The target was a bacterial plasmid stabilization protein.

Target sequence: MIQLVWTHTFARTARRFLKRTPHLRGEFEHTLRQLEEDPSHPKLRLHPLKGKLAGKHAVSLTYSHRIVLILALEDDQIILLDVGTHDQAYR

Starting nanobody, numbered sequentially along its chain: QVQLVESGGGLAKPGGSLRLSCVATGTIFGNYIGGWYRQAPGKDRELVAEIMSRSVTKYADSVKGRFTISRDDAKNAVYLQMSDLKSEDTAVYYCNIYVYILRGGEVYDTDYWGQGTRVTVSS

A model of the two together, with the target as the first chain:
């Protein structure tokens, strides 16, 4: 239903995340499926970001990891921008 | 298997307009980001515009307000409308399509590139 679009940055940071934390591959894939099915699902804790990230949103992947994204719901799409801890650069 | 064919380049005068077209042949699997890059002689290739969805785009500061990227998914096409052209816009313009696949916890991604279409802006 919702289509996920990966940016170059997201692909790079996702690859890094999956290498560092292979035990979280299931949670990563499950979170992406939840985004496709229902981005408003309470477990995702979807929320807007502020400051230089205004116009973007984040969802929880784990207690300490988040996915930064843009909602393009008029196109039935979500643009994935970055994955990492909230202290890591979103690049 | 995917080939990108650019067209629409050529000679323009300052203040003029050109429309670049990029049509993908073959099958694109999954969602993609379309883009236009350019390379002037003696310079590195630089991003001009990206289109991540019909409504989500990104532009280089030097072309904001003058260039518009768009896409037509029914035709597998990405377009760049260039207006108010300047001599600094002279370059070879390259179409790009970026795709990804997530399989078995691994990320596979690829950029496809066209051969380029030359744009020359001179009086």
């Amino acid at each position: 239903m919702i289509q996920l679009v990966w940016t170059h940055t997201f692909a790079r940071t996702a690859r890094r995340f999956l290498k560092r934390t292979p035990h979280l591959r299931g949670e990563f894939e499950h979170t992406l499926r939840q985004l496709e099915e229902d981005p408003s699902h309470p477990k995702l804790r979807l929320h807007p970001l502020k400051g230089k990230l205004a116009g973007k949103h984040a969802v929880s992947l784990t207690y300490s990891h988040r996915i930064v994204l843009i909602l393009a719901l008029e196109d039935d799409q979500i643009i994935l921008l970055d994955v990492g801890t909230h202290d890591q650069a979103y690049r | 298997q995917v080939q990108l064919v650019e067209s629409g380049g050529g000679l323009a005068k300052p203040g003029g307009s050109l429309r670049l077209s990029c049509v993908a042949t073959g099958t694109i699997f999954g969602n993609y980001i379309g883009g236009w890059y350019r390379q002037a002689p003696g310079k590195d290739r630089e991003l001009v515009a990206e289109i991540m969805s019909r409504s989500v785009t990104k532009y280089a500061d030097s072309v904001k307000g003058r260039f518009t990227i768009s896409r037509d998914d029914a035709k597998n096409a990405v377009y760049l409308q260039m207006s108010d052209l300047k001599s600094e816009d002279t370059a070879v313009y390259y179409c790009n399509i970026y795709v990804y696949i997530l399989r078995g916890g691994e990320v596979y991604d690829t950029d496809y590139w066209g051969q380029g279409t030359r744009v020359t802006v001179s009086s």

All structures and binding outcomes here were computational predictions, not measurements.

## Candidate 1: I101R/L102F

The predicted change in binding for I101R/L102F was an increase, making this candidate the incumbent, or best design so far. In CDR3, L102 had rested against target W6 and F28; the larger phenylalanine also reached L18, E29 and L32. Position 101 made no lasting contact either way. Better filling of a largely hydrophobic patch was a plausible cause, though neither mutation was tested alone.

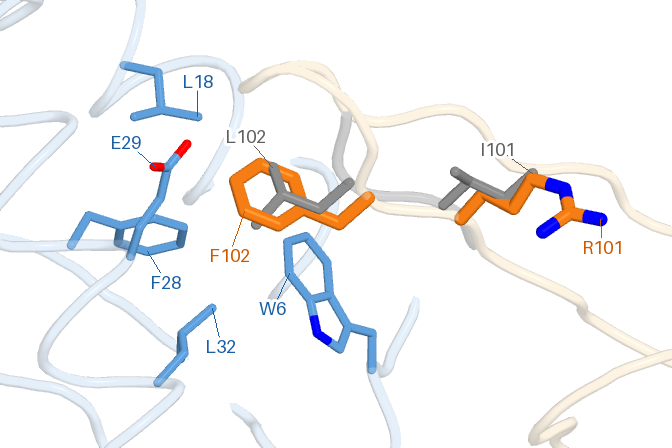
L102F and I101R with target W6, L18, F28, E29 and L32, showing old side chains in gray, new ones in orange and target residues in blue. Throughout, dashed lines are the polar contacts of just the one model drawn; some don't hold up in repeat predictions, and the text doesn't count them.

## Candidate 2: M52P

With M52P, predicted affinity improved, and the mutation was kept. The CDR2 methionine had touched target I79, whereas proline met T7. The nanobody shifted, bringing its I33 against target H8 and its S55 into a hydrogen bond with target Q77, while its N31 lost a bond to the target backbone. The gain may have come from this reseating.

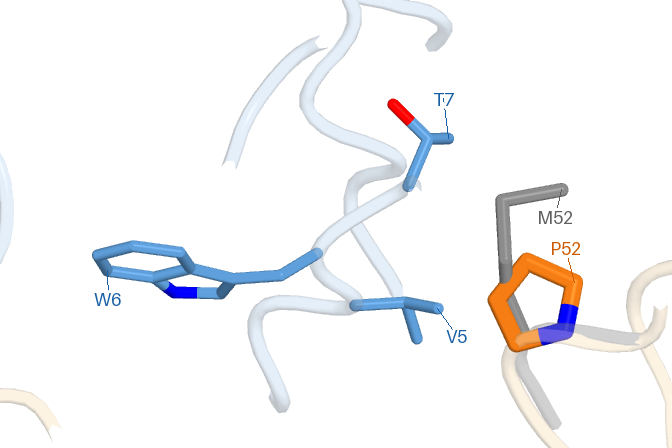
M52P with target V5, W6 and T7, the old binder overlaid on the new pose.

## Candidate 3: Y98F/F102L

Versus the incumbent, Y98F/F102L was predicted to bind about equally well and was not adopted. In CDR3, F98 kept target H8 and A11 but lost R12, while L102 kept target W6, F28 and E29 but lost L32. Leucine apparently sufficed here, a caution against crediting the first gain to phenylalanine alone.

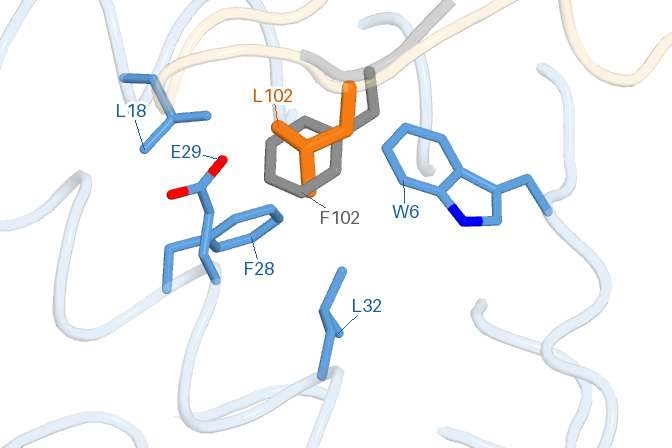
F102L with target W6, L18, F28, E29 and L32.

## Candidate 4: E50N/Y98N/Y100W/V107Y

Benchmarked against the incumbent, E50N/Y98N/Y100W/V107Y ranked far lower for predicted binding and could not be placed reliably. Binder Y100 and V107 had both leaned on target W6, Y98 had covered target H8, A11 and R12, and E50 had been peripheral. Crowding around W6 or loss of the ring at 98 could have been responsible.

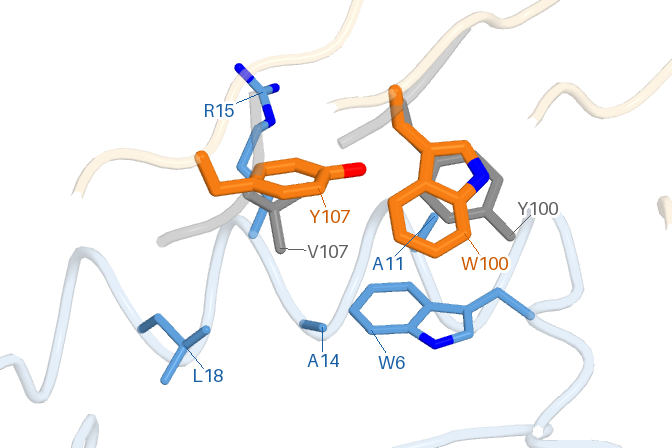
V107Y and Y100W overlaid on the earlier pose, with target W6, A14 and R15.

## Candidate 5: Y100M/F102K

For Y100M/F102K, the computed change in binding was a large decrease. Methionine preserved the contact with target W6, but lysine left the patch that F102 had occupied, and the pose moved. A charged side chain probably suited the nonpolar surface of target W6, F28 and L32 poorly.

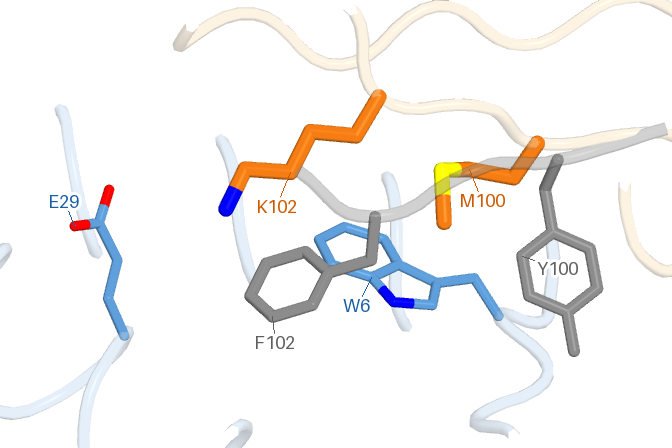
F102K and Y100M with target W6 and E29, the old binder overlaid on the new pose.

## Candidate 6: S55D/N96R/F102D/V107L

With S55D/N96R/F102D/V107L, predicted affinity was severely compromised, and no dependable pose emerged. Binder S55 had bonded to target Q77, N96 had grazed target H8, and F102 and V107 had shared target W6. Aspartate in the hydrophobic patch was a likely liability, but could not be separated from the other mutations.

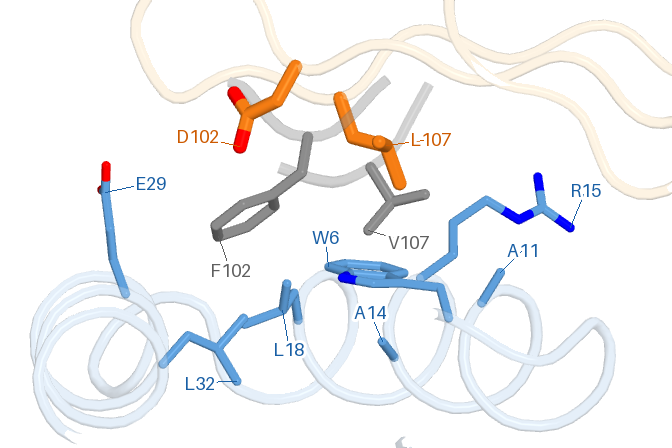
V107L and F102D overlaid on the earlier pose, with target W6, R15, E29 and L32.

## Candidate 7: I33V/S55T/V107I/Y108E

Versus the incumbent, I33V/S55T/V107I/Y108E was expected to bind far worse. Shortening I33 in CDR1 loosened its packing against target T7 and H8. Binder T55 still bonded to target Q77, I107 added target L18, and position 108 stayed unengaged. The loss at 33 was one possible cause, though the contacts did not clearly explain so large a drop.

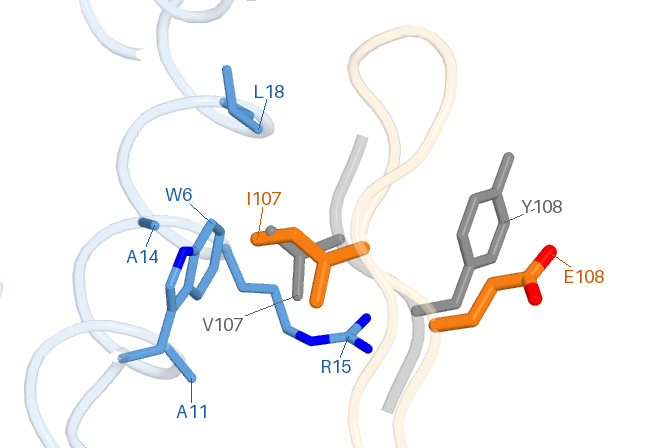
V107I and Y108E with target W6, A14, R15 and L18.

## Candidate 8: E50F/Y98F/Y100D/E106Y

Set against the incumbent, E50F/Y98F/Y100D/E106Y ranked far lower for modelled binding, with no trustworthy pose. The mutations removed both the Y100 ring that had lain against target W6 and the E106 charge that had paired with target R25. Either loss might have mattered, as might the phenylalanines at 50 and 98.

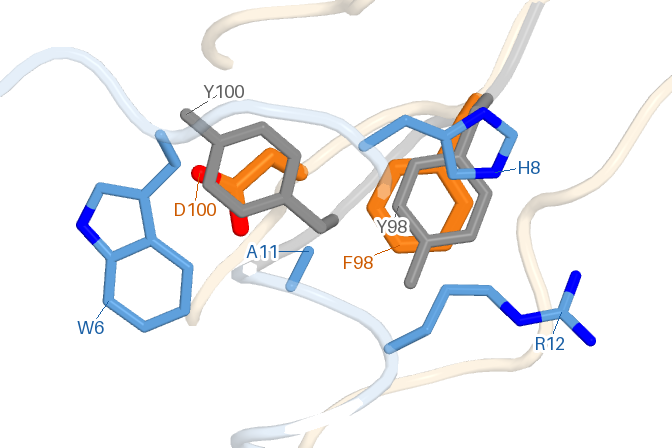
Y98F and Y100D overlaid on the earlier pose, with target W6, H8, A11 and R12.

## Candidate 9: F102E

The predicted effect of F102E on binding was a large decrease. Glutamate still touched target W6, F28 and E29, but lost L32 and brought its negative charge close to that of E29. This single mutation showed that position 102 mattered, probably through both charge repulsion and the cost of burying a carboxylate.

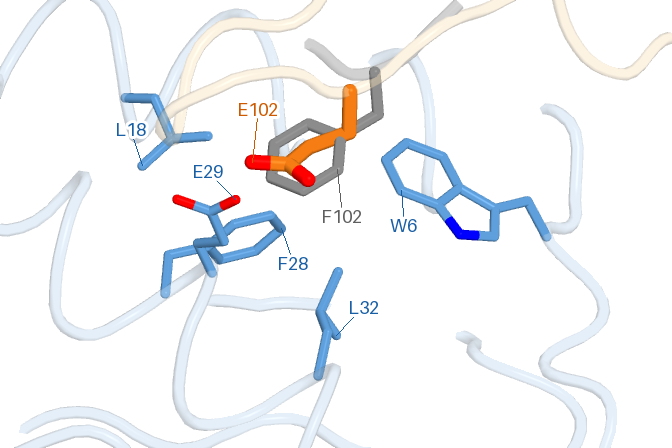
F102E with target W6, L18, F28, E29 and L32.

## Candidate 10: P52L/Y98F/E106S/D109E

With P52L/Y98F/E106S/D109E, computed affinity was compromised. Binder L52 exchanged target T7 for I79, and F98 exchanged target A11 and R12 for T7. Serine at 106 lost the salt bridge to target R25, whereas E109 preserved the one to target R15. No single cause was isolated.

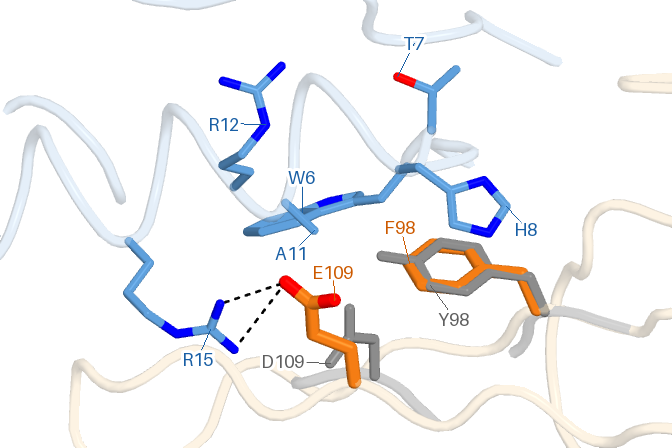
Y98F and D109E with target T7, H8, R12 and R15, the old binder overlaid on the new pose.

## Candidate 11: I33V/P52F/Y98T/Y100N

Versus the incumbent, I33V/P52F/Y98T/Y100N was predicted to bind worse. In a shifted pose, F52 spanned target T7 and I79, and N100 still met target W6. However, V33 only skimmed the surface, and T98 retained just target H8. Smaller side chains seemed to cover this region less well.

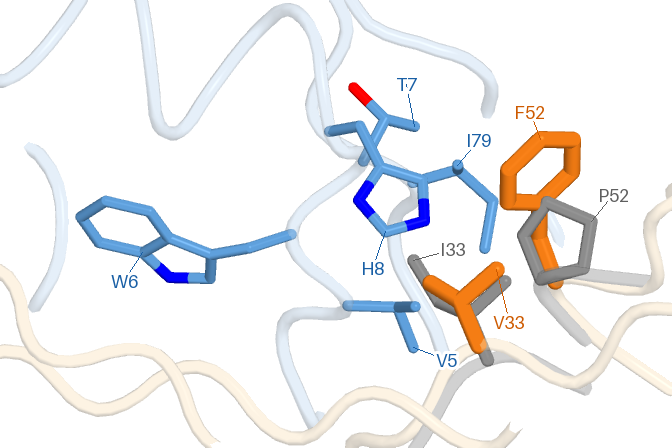
P52F and I33V with target V5, T7, H8 and I79, the old binder overlaid on the new pose.

## Candidate 12: N31E/V99R/R103W/V107I

Benchmarked against the incumbent, N31E/V99R/R103W/V107I ranked higher for predicted binding and replaced it. Isoleucine kept valine's contacts with target W6, A14 and R15, and its backbone gained a hydrogen bond to R15. Binder E31 only brushed target Q3, while 99 and 103 remained unengaged. The pose shifted, moving binder I33 onto target V5, P52 onto target I79 and R54 into a salt bridge with target D75. The benefit may therefore have been spread across the interface.

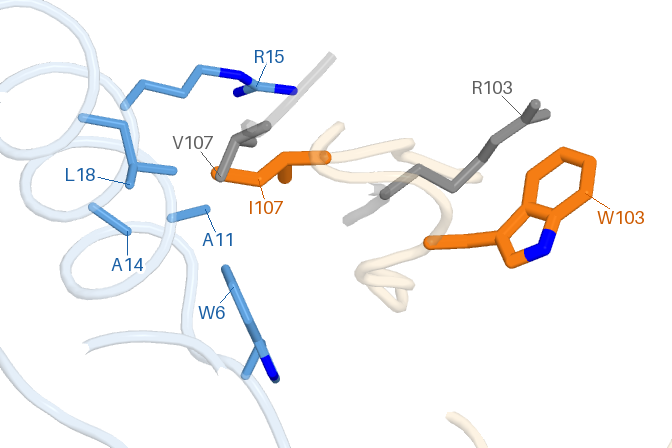
V107I and R103W with target W6, A14, R15 and L18.

## Candidate 13: E31D/V56G

For E31D/V56G, the modelled change in binding was a decrease. Position 31 stayed marginal, but glycine gave up most of the CDR2 valine's packing against target I70 and I79. Neighboring S55 also lost its hydrogen bonds to target E74 and D75, suggesting that valine both covered a hydrophobic spot and steadied the loop.

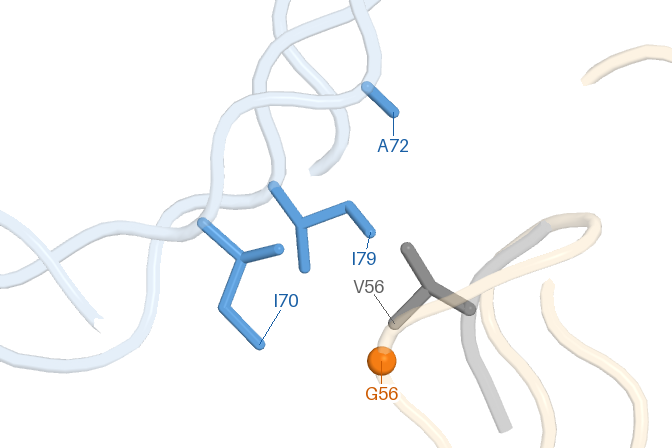
V56G with target I70, A72 and I79.

## Candidate 14: G30S/G34A/S55K/D109E

With G30S/G34A/S55K/D109E, predicted affinity improved, and all four mutations were carried forward. Lysine replaced serine's hydrogen bonds to target E74 and D75 with a salt bridge to E74. Positions 30 and 34 gained no contacts, and E109 lost the bridge to target R15. Positive charge beside the acidic target loop was an attractive but unproven explanation.

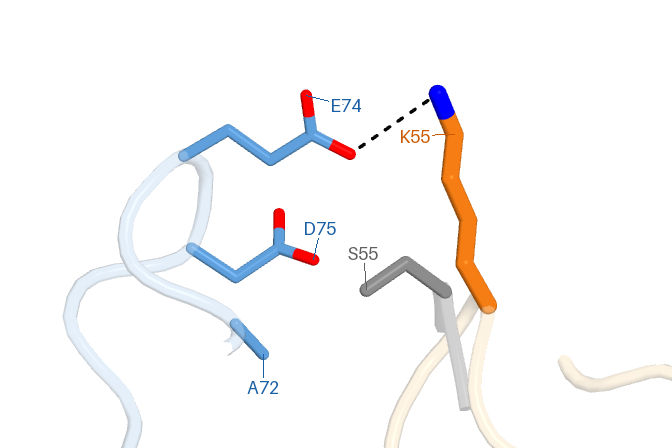
S55K with target A72, E74 and D75.

## Candidate 15: R54H/K55H/Y98N/Y100Q

Versus the new incumbent, R54H/K55H/Y98N/Y100Q was expected to bind worse. The histidines, likely neutral, lost the salt bridges to target E74 and D75, although H55 hydrogen-bonded to both. In CDR3, N98 lost target T7, and Q100 lost target T7 and H8 while bonding to R15. Reduced charge pairing and aromatic coverage may both have contributed.

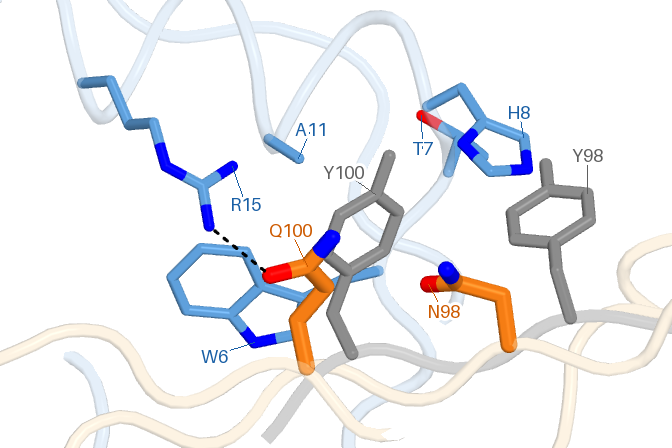
Y100Q and Y98N with target W6, T7, H8, A11 and R15.

## Candidate 16: I33T/Y98K

Compared with the incumbent, I33T/Y98K ranked lower for computed binding. Threonine traded packing against target V5 and T7 for a hydrogen bond to the W6 backbone. Lysine lost the tyrosine's hold on target T7 and H8, and binder Y100 withdrew from both as well. The new polar contact apparently could not compensate.

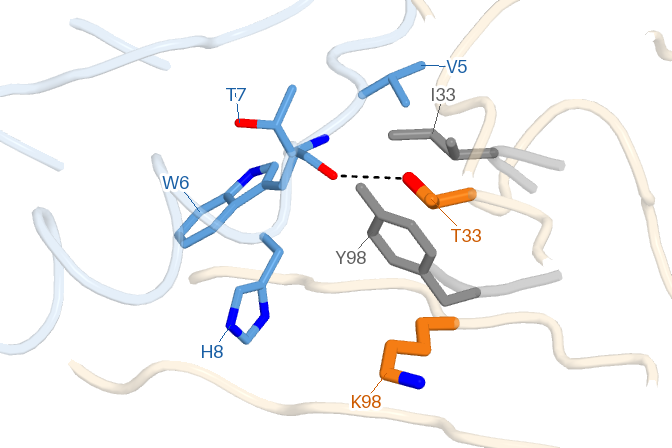
I33T and Y98K with target V5, W6, T7 and H8.

## Candidate 17: I33L

The predicted change in binding for I33L was a decrease. Leucine lay against target T7 and H8 instead of V5 and T7, and binder Y98 and Y100 both lost target T7. Since the two side chains are isomers, shape seemed to matter here beyond hydrophobicity.

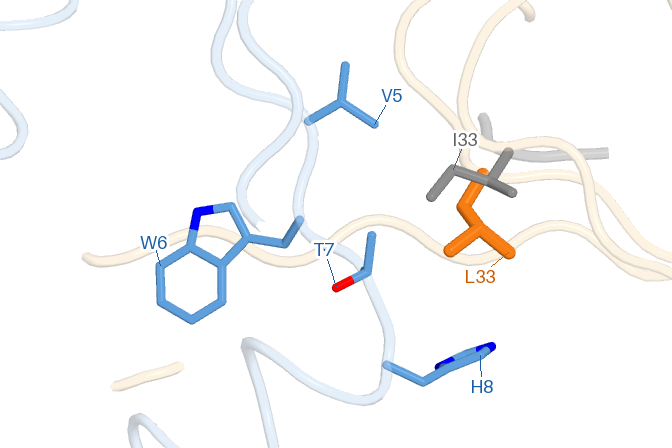
I33L with target V5, W6, T7 and H8.

## Candidate 18: I33R

With I33R, modelled affinity was severely compromised. Arginine kept target V5 but lost T7, and binder P52 and V56 both came away from target I79. A long, charged side chain probably fitted this site badly enough to disturb CDR2.

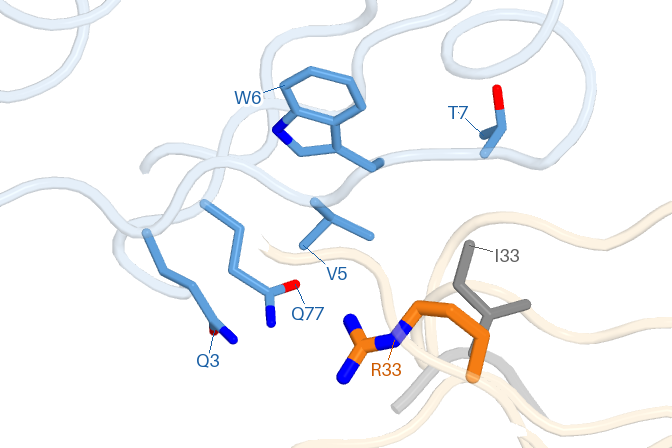
I33R with target Q3, V5, W6, T7 and Q77.

## Candidate 19: K58L/Y98F

Versus the incumbent, K58L/Y98F was predicted to bind far worse. Position 58 in CDR2, previously unengaged, reached target T7 and L81, while F98 lost target T7 and the hydrogen bond to the H8 backbone. The pose shifted, and binder R54 lost its bridge to target D75. The missing hydroxyl may have mattered, but Y98F had also appeared in the neutral third candidate, so it could not be blamed alone.

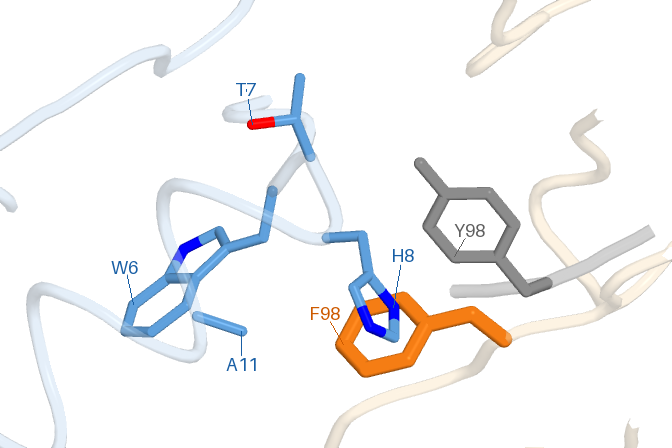
Y98F with target W6, T7, H8 and A11.

## The final design

Candidate 14 was the best overall, with a confidently modelled interface and far better predicted binding than the start. It carried G30S/N31E/G34A/M52P/S55K/V99R/I101R/L102F/R103W/V107I/D109E.

Final sequence: QVQLVESGGGLAKPGGSLRLSCVATGTIFSEYIAGWYRQAPGKDRELVAEIPSRKVTKYADSVKGRFTISRDDAKNAVYLQMSDLKSEDTAVYYCNIYRYRFWGGEIYETDYWGQGTRVTVSS

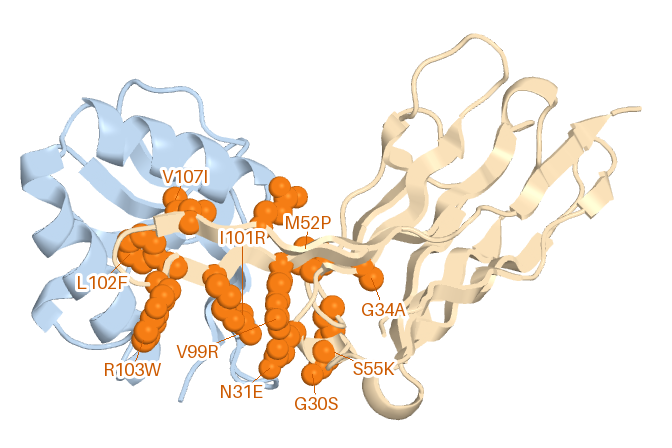
The final complex, with the target pale blue, the binder pale orange and side chains that differ from the start as orange spheres.

The predictions favored a hydrophobic CDR3 surface around target W6: phenylalanine or perhaps leucine at 102, isoleucine or valine at 107, and tyrosines at 98 and 100 to cover target T7 and hydrogen-bond to H8. In CDR1 they preferred isoleucine at 33, against target V5 and T7. In CDR2 they favored proline at 52 and valine at 56 beside target I79, with basic residues at 54 and 55 facing the target's acidic E74 and D75.

The clearest things to avoid, each shown by a single mutation, were glutamate at 102 and arginine or even leucine at 33. Combined mutations also argued, less directly, against other charges at 102, nonaromatic residues at 98 and 100, and glycine at 56.